# A nanobody against a thiamine pyrophosphate enzyme domain

The target is a Burkholderiales protein containing the N-terminal cofactor-binding domain of a thiamine pyrophosphate enzyme.

Target sequence: MPASVPASAIVERLDAGGFHKIVTVPDFVQLSVHELLDRTPRFQVIRCSDENQAIHVAGGLHIGGHKVAVLIQNQGLLNCLNSLRAIGLDAGLPMLLMIGQFGREFANVGQDPSQSRRRVVNLVEPVLDVMGIGHWRLDTPQELPNIDLAIESCAARSGPAAVLIGHYTAWN

Starting nanobody: EVQLVESGGGLVQTGDSLRLSCAASGSISSNDEMAWFRQAPGKQRELVARVSGPDFTDYADFAKVRFTISRDTAKQTVYLQMSSLRPEDTAVYYCAVNKRALIYWGQGTQVTVSS

A model of the two together, with the target as the first chain:
């Protein structure tokens, strides 16, 4: 199994990109990221009870002049597709989606997630493809630059871009 | 709201077995993910094992031969059966539950493995 991505490296790239507004329905895959964000005062973490709410709050924060990252799980993506279509795509509002691949079997980590035995995992990339949302895998520390590509896509396309967190982030 | 209480920790010898229990005092469905984490002194917390639904279990590489996670949905309890314990297994063991968008932690139970 590949080495886990350090939470500090993710948070450093969010900070460098100016993504200090974090809207979340907490993600079990990104537990160490949540802890580090909560301990880092320059981040404001806004917890929502539903991913549709998270997408609307993110849209409002962008209109208010903020760069926004949305931290959710794969099932949360599936829950908010219509909000993401309306707010992210139709309204053209950039938002960086940090999506944990919750429930992914460890044997699949580092492989094509569309080959996972879990539907909540194997549907994510095809659904994002159908919606026309750019997405990048983050299974290994070597893929950390994919966060930068997703950030660039948000700006260039004026819409959402997704980073797919492949398994539990490390506590360093 | 869910409260988790770990039990079954203690001082054991190298090679011994130990069964940890995590009892939930709230409603836990069979679809919630439950997991064991551990944190050794001066080290980072790390995933040990998880169970999601009735059939999906996964283990960290260090655990997959020696440890078994299971759950009893009727008792709202998750177990970690640890065998062939080694001194490097010495840690506080934490139970966690992902109940949709809510994450609950137990207080932890100490496991100490002496030479």
């Amino acid at each position: 199994m590949p080495a886990s991505v350090p939470a500090s490296a993710i948070v450093e790239r969010l900070d460098a990109g100016g993504f200090h507004k974090i809207v979340t329905v907490p993600d079990f895959v990104q537990l160490s990221v949540h802890e580090l964000l909560d301990r880092t005062p320059r981040f404001q973490v806004i917890r929502c009870s539903d991913e549709n709410q998270a997408i609307h709050v993110a849209g409002g924060l962008h209109i208010g002049g903020h760069k926004v990252a949305v931290l959710i799980q794969n099932q949360g993506l599936l829950n908010c597709l219509n909000s993401l279509r309306a707010i992210g795509l139709d309204a053209g509002l950039p938002m960086l989606l940090m999506i944990g691949q919750f429930g992914r079997e460890f044997a699949n980590v580092g492989q094509d997630p569309s080959q996972s035995r879990r539907r909540v995992v194997n549907l994510v990339e095809p659904v994002l493809d159908v919606m026309g949302i750019g997405h990048w895998r983050l299974d290994t520390p070597q893929e950390l630059p994919n966060i930068d590509l997703a950030i660039e896509s948000c700006a260039a396309r004026s819409g959402p871009a997704a980073v797919l967190i492949g398994h539990y982030t490390a506590w360093n | 709201e869910v409260q988790l209480v770990e039990s079954g920790g203690g001082l054991v010898q190298t090679g011994d077995s130990l069964r940890l229990s995590c009892a939930a005092s709230g409603s836990i469905s069979s679809n919630d993910e439950m997991a064991w984490f551990r944190q050794a002194p001066g080290k980072q917390r790390e995933l040990v094992a998880r169970v999601s639904g009735p059939d999906f279990t996964d283990y960290a590489d260090f655990a997959k031969v020696r440890f078994t996670i299971s759950r009893d949905t009727a008792k709202q309890t998750v177990y970690l059966q640890m065998s062939s314990l080694r001194p490097e297994d010495t840690a506080v063991y934490y139970c966690a539950v992902n109940k949709r968008a809510l994450i609950y932690w137990g207080q932890g139970t100490q496991v100490t493995v002496s030479s």

The site on the target is built largely from loops. It includes the stretch from V25 to F28, the helical residue L31, a loop running from F102 to F106, and Y168 and W171 near the C terminus. The nanobody meets it with its framework and all three complementarity-determining regions (CDRs).

Structures and outcomes here are computed rather than measured, with each effect reflecting how a model rates the predicted interface. Each mutant is made from, and compared with, the best design so far, called the working design. Numbering is sequential along each chain and follows no antibody scheme.

## The CDR2 and CDR3 contacts

The first mutant, F56Y, adds a hydroxyl to a CDR2 phenylalanine that rests against target R118. The calculation is essentially indifferent, and F56 stays. The tyrosine reaches target F102 and G103 and hydrogen-bonds to R118 and the G103 backbone. Other contacts shift too: binder E33 trades its hydrogen bond to target Y168 for one to Q73, and binder R50 loses its bond to the target R104 backbone. The gains and losses may simply cancel.

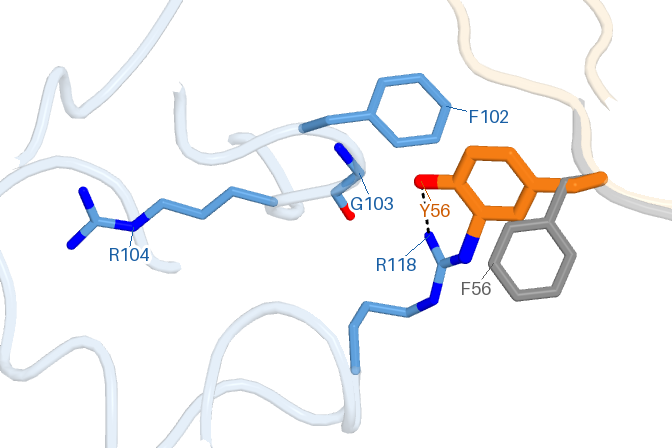
F56Y near target F102, G103, R104 and R118, with the old binder laid onto the new pose, the old side chain gray, the new one orange and target residues blue. Dashes in these pictures mark polar contacts in a single prediction; only those that persist from model to model count as bonds in the text.

In CDR3, I103K replaces an isoleucine that lies against target P26, F28 and L31. This mutant is disfavored by the calculation and set aside. It has no reliable predicted pose, but a plausible cause is that lysine brings a charge into a nonpolar patch that cannot compensate for the water it must shed.

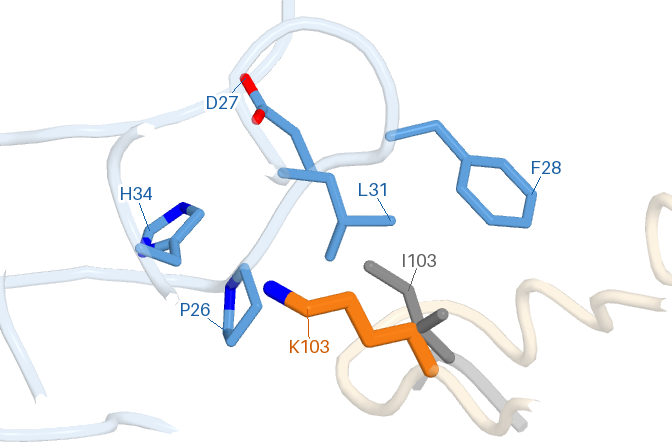
I103K beside target P26, F28 and L31.

R50K alters a CDR2 arginine that contacts target G103 and F106 and hydrogen-bonds to the R104 backbone. The calculation favors the change, and K50 enters the working design. Lysine keeps the backbone bond and the F106 contact, and touches target Y168 in place of G103. Its smaller charged tip may fit more easily beside this loop.

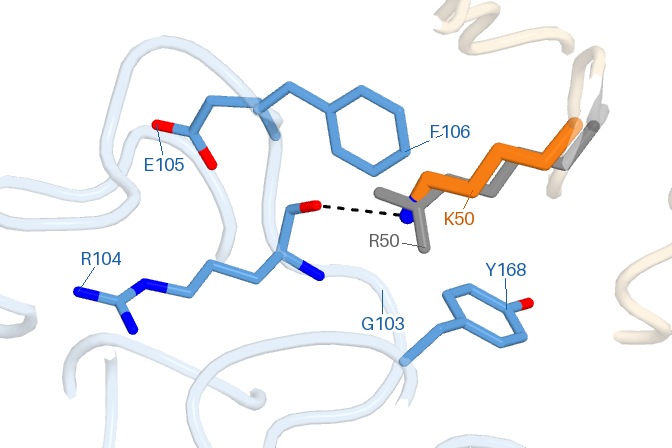
R50K with the target's G103 to F106 loop and Y168.

## Around target F28

A96L enlarges a CDR3 alanine whose methyl group meets target F28. The mutant is strongly disfavored, so alanine remains. The model cannot place this binder with confidence, and the likely explanation is that leucine needs room already occupied by the target's ring.

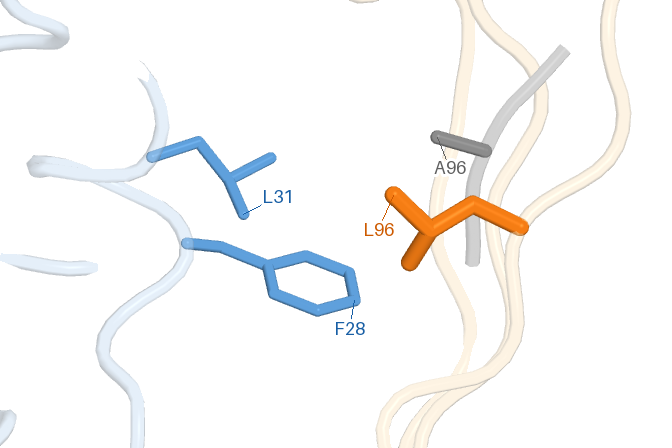
A96L next to target F28 and L31.

A35Y puts tyrosine in place of a CDR1 alanine that also touches target F28. The calculation disfavors it by a wide margin, and it is dropped. No dependable pose emerges. Together, the two alanine mutants suggest that short side chains leave a hollow in the binder for F28 to occupy.

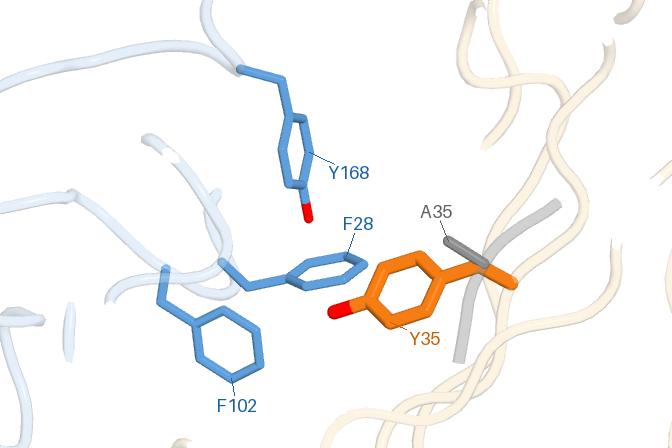
A35Y among target F28, F102 and Y168.

Nearby in CDR1, E33S shortens a glutamate that lies along target F28 and F102 and hydrogen-bonds to Y168. It is heavily disfavored, leaving E33 in place. The new contacts are uncertain, but serine is probably too short either to cover the rings or to reach the tyrosine hydroxyl.

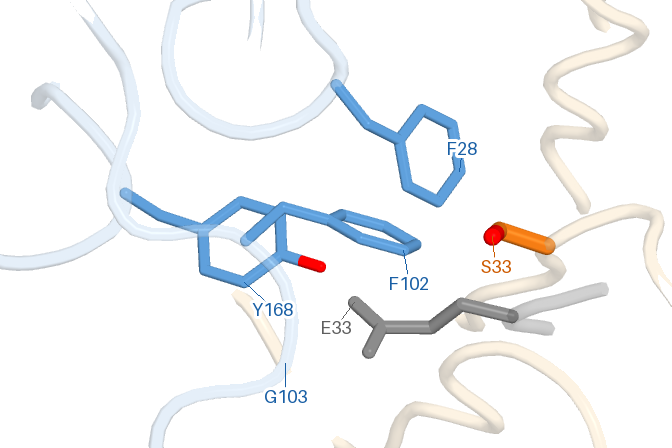
E33S with target F28, F102 and Y168.

## CDR2 along the target's loops

D58R reverses the charge of a binder aspartate that contacts target E105 and F106 and hydrogen-bonds to the F106 backbone. The calculation strongly disfavors the reversal, and D58 is retained. There is no trustworthy pose to inspect. Although arginine might seem a natural partner for target E105, it is much longer than aspartate and cannot accept a hydrogen bond from a backbone NH, which may matter more here.

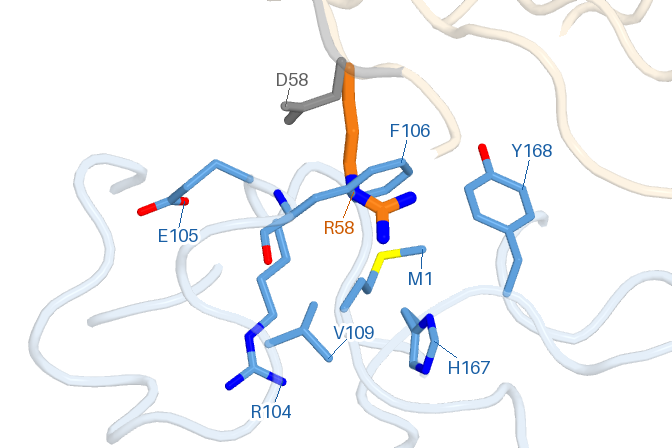
D58R, with the mutant laid onto the earlier design's pose, near target R104, E105 and F106.

S52T adds a methyl group to a binder serine that hydrogen-bonds to target R118. This change is favored, and T52 joins K50 in the working design. Threonine packs against R118 without the hydrogen bond, while binder N98 gains a bond to the target F28 backbone. The benefit may come from closer packing or from a small adjustment in how the binder sits.

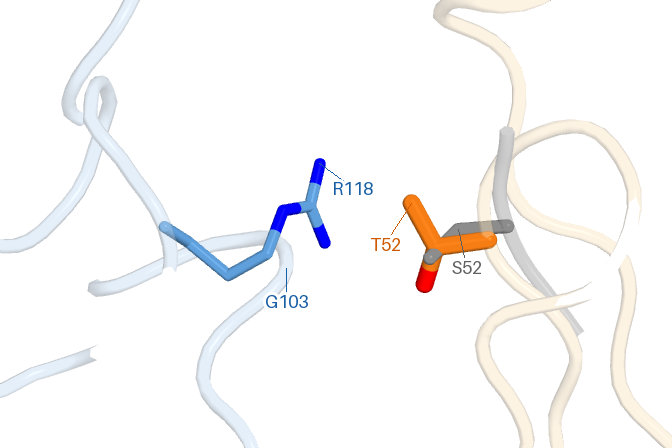
S52T beside target G103 and R118.

## Polar contacts across the CDRs

N98I changes a CDR3 asparagine that touches target F28 and F102 and hydrogen-bonds to both Q73 and the F28 backbone. The mutant is sharply disfavored and is not kept. Its placement on the target is unresolved. Isoleucine's side chain can make neither hydrogen bond, so it presumably leaves polar groups on the target without a partner.

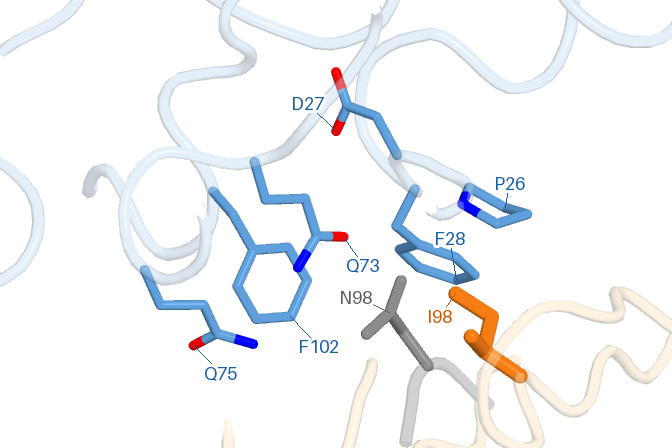
N98I among target F28, Q73 and F102.

K50R restores the original arginine where binder lysine now contacts target F106 and bonds to the R104 backbone. The calculation disfavors this strongly, and lysine stays. No convincing pose is found, even though the starting design accommodates arginine. This mutant differs from the start only by T52, which suggests that arginine and the nearby threonine are hard to fit together.

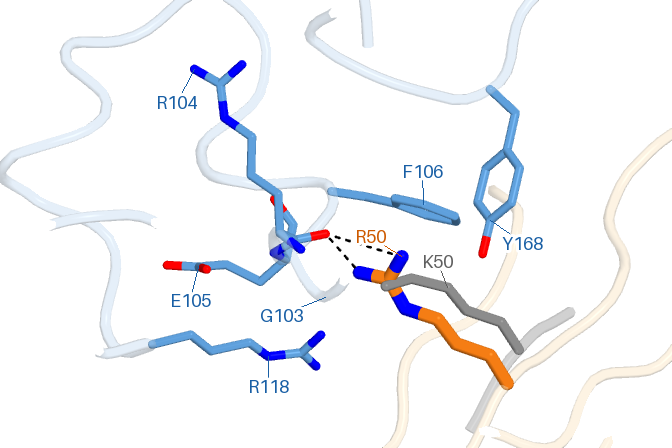
K50R with the target's G103 to F106 loop, R118 and Y168.

E33V tries a nonpolar residue in place of the CDR1 glutamate, which still meets target F28 and F102 and bonds to Y168. It is greatly disfavored and is discarded, with no reliable pose. Since both polar serine and nonpolar valine fare badly, the position probably depends on glutamate's reach, its carboxylate, or both.

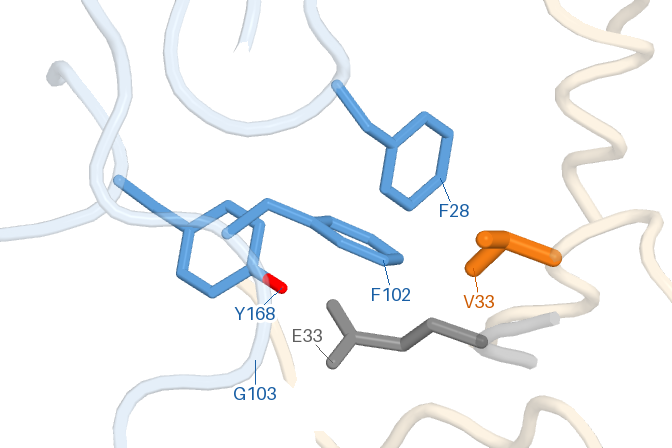
E33V beside target F28, F102 and Y168.

## CDR3 near target E51 and Q73

R100D swaps the charge of a binder arginine that forms a salt bridge with target E51 in the working design. The calculation heavily disfavors the swap, so R100 remains. Aspartate makes no consistent contact with the target, and binder N98 loses its bond to the target F28 backbone. Losing the bridge is a likely cause, perhaps compounded by repulsion from E51.

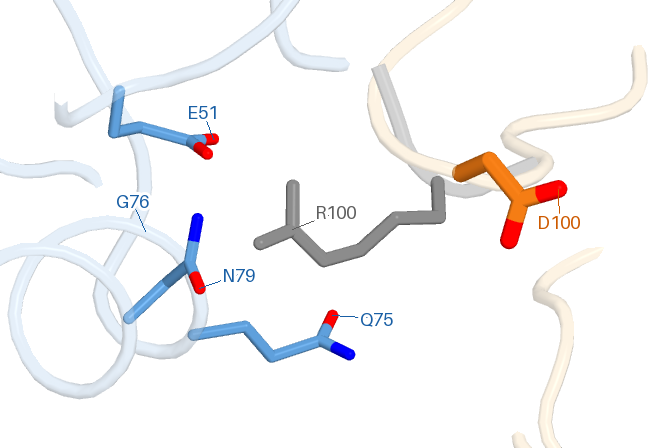
R100D near target E51, Q75, G76 and N79.

R100T replaces the same partner of target E51 with a small, neutral side chain. This mutant is also strongly disfavored and left behind. Threonine only grazes target V25, Q73 and Q75. Binder N98 again loses its backbone bond, and binder W105 loses contact with target W171. Repulsion alone therefore seems unlikely to explain this position's sensitivity.

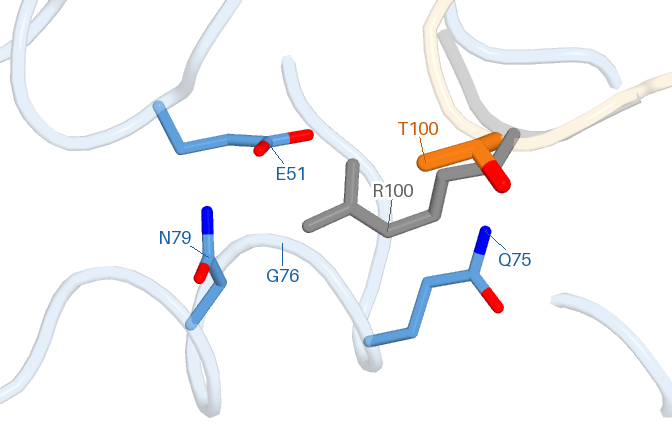
R100T near target E51, Q75, G76 and N79.

N98F introduces a ring where the binder asparagine lies against target F28 and F102 and bonds to Q73 and the F28 backbone. The calculation disfavors it severely, and asparagine is kept. The pose is too uncertain to read. As with isoleucine, the inference is that nonpolar surface cannot replace the hydrogen bonds, even among aromatic neighbors, and the ring may also be too bulky.

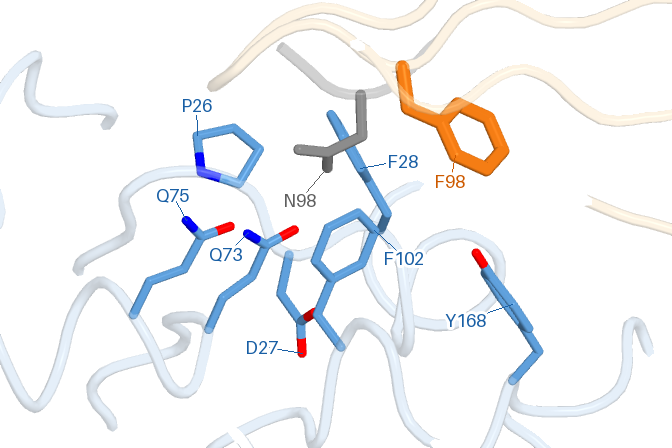
N98F among target F28, Q73, F102 and Y168.

R100Q puts a long, polar, uncharged side chain in place of the arginine paired with target E51. It is disfavored by a large margin, and the working design is unchanged. Glutamine finds no lasting contact, and the bond from binder N98 to target F28 disappears again. All three replacements remove the positive charge, pointing to the salt bridge as a feature that may also steady CDR3.

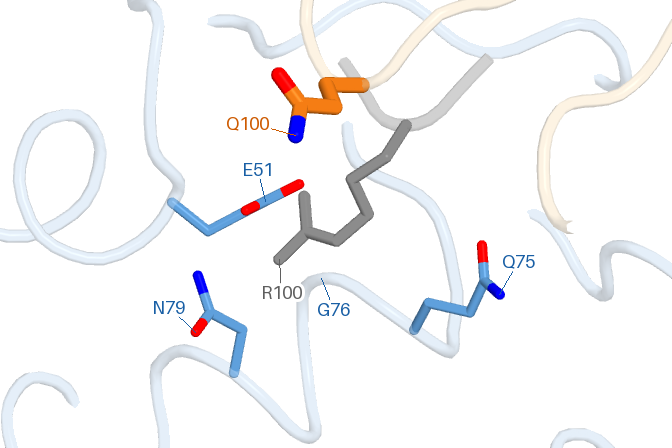
R100Q near target E51, Q75, G76 and N79.

## The edge of the interface at target F106

Y59E substitutes glutamate for a CDR2 tyrosine that only brushes target F106. The calculation strongly favors this mutant, and it becomes the working design. Glutamate likewise makes just a glancing contact with F106. Elsewhere, binder T52 gains contact with target G103, while binder W105 loses contact with target W171. These small differences do not explain so large an effect.

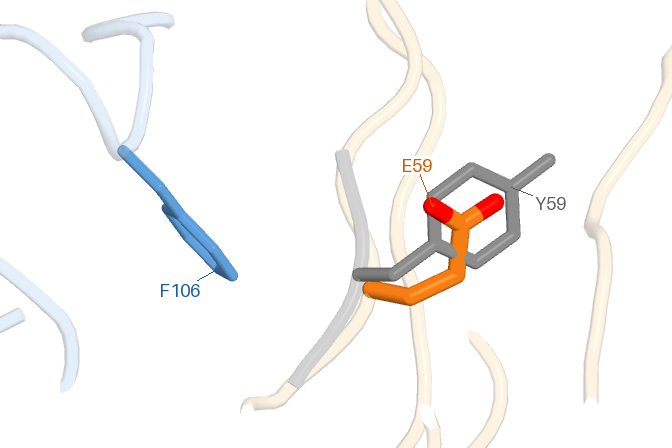
Y59E beside target F106.

## What the target wants from a binder

The best design overall carries R50K+S52T+Y59E. The calculation strongly favors it over the start, and its interface is predicted with confidence.

Final nanobody: EVQLVESGGGLVQTGDSLRLSCAASGSISSNDEMAWFRQAPGKQRELVAKVTGPDFTDEADFAKVRFTISRDTAKQTVYLQMSSLRPEDTAVYYCAVNKRALIYWGQGTQVTVSS

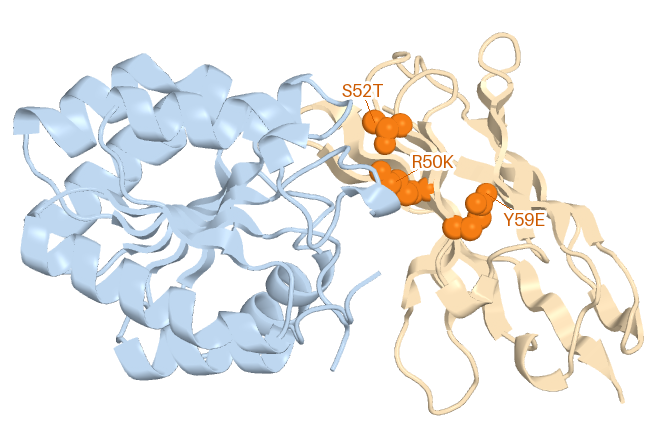
The whole final complex, with the target pale blue, the binder pale orange and the side chains changed by R50K+S52T+Y59E as orange spheres.

The predictions favor a close fit around target F28, with small side chains at binder positions 35 and 96 and a nonpolar one at 103. Framework residues F37, Q44, R45, L47 and W105 cover target L31, F106, Y168 and W171, although no mutant tests their importance.

Around this core, the predictions favor specific polar partners: binder E33 for target Y168, N98 for target Q73 and the F28 backbone, D58 for the target F106 backbone, and R100 for target E51. In CDR2 they prefer lysine at 50 together with threonine at 52, accept either phenylalanine or tyrosine at 56, and favor glutamate at 59 for reasons the contacts leave open.

By the same predictions, the binder changes to avoid are added bulk at 35 or 96, lysine at 103, short side chains at 33, nonpolar ones at 98, charge reversal at 58, arginine at 50 alongside T52, and loss of the positive charge at 100.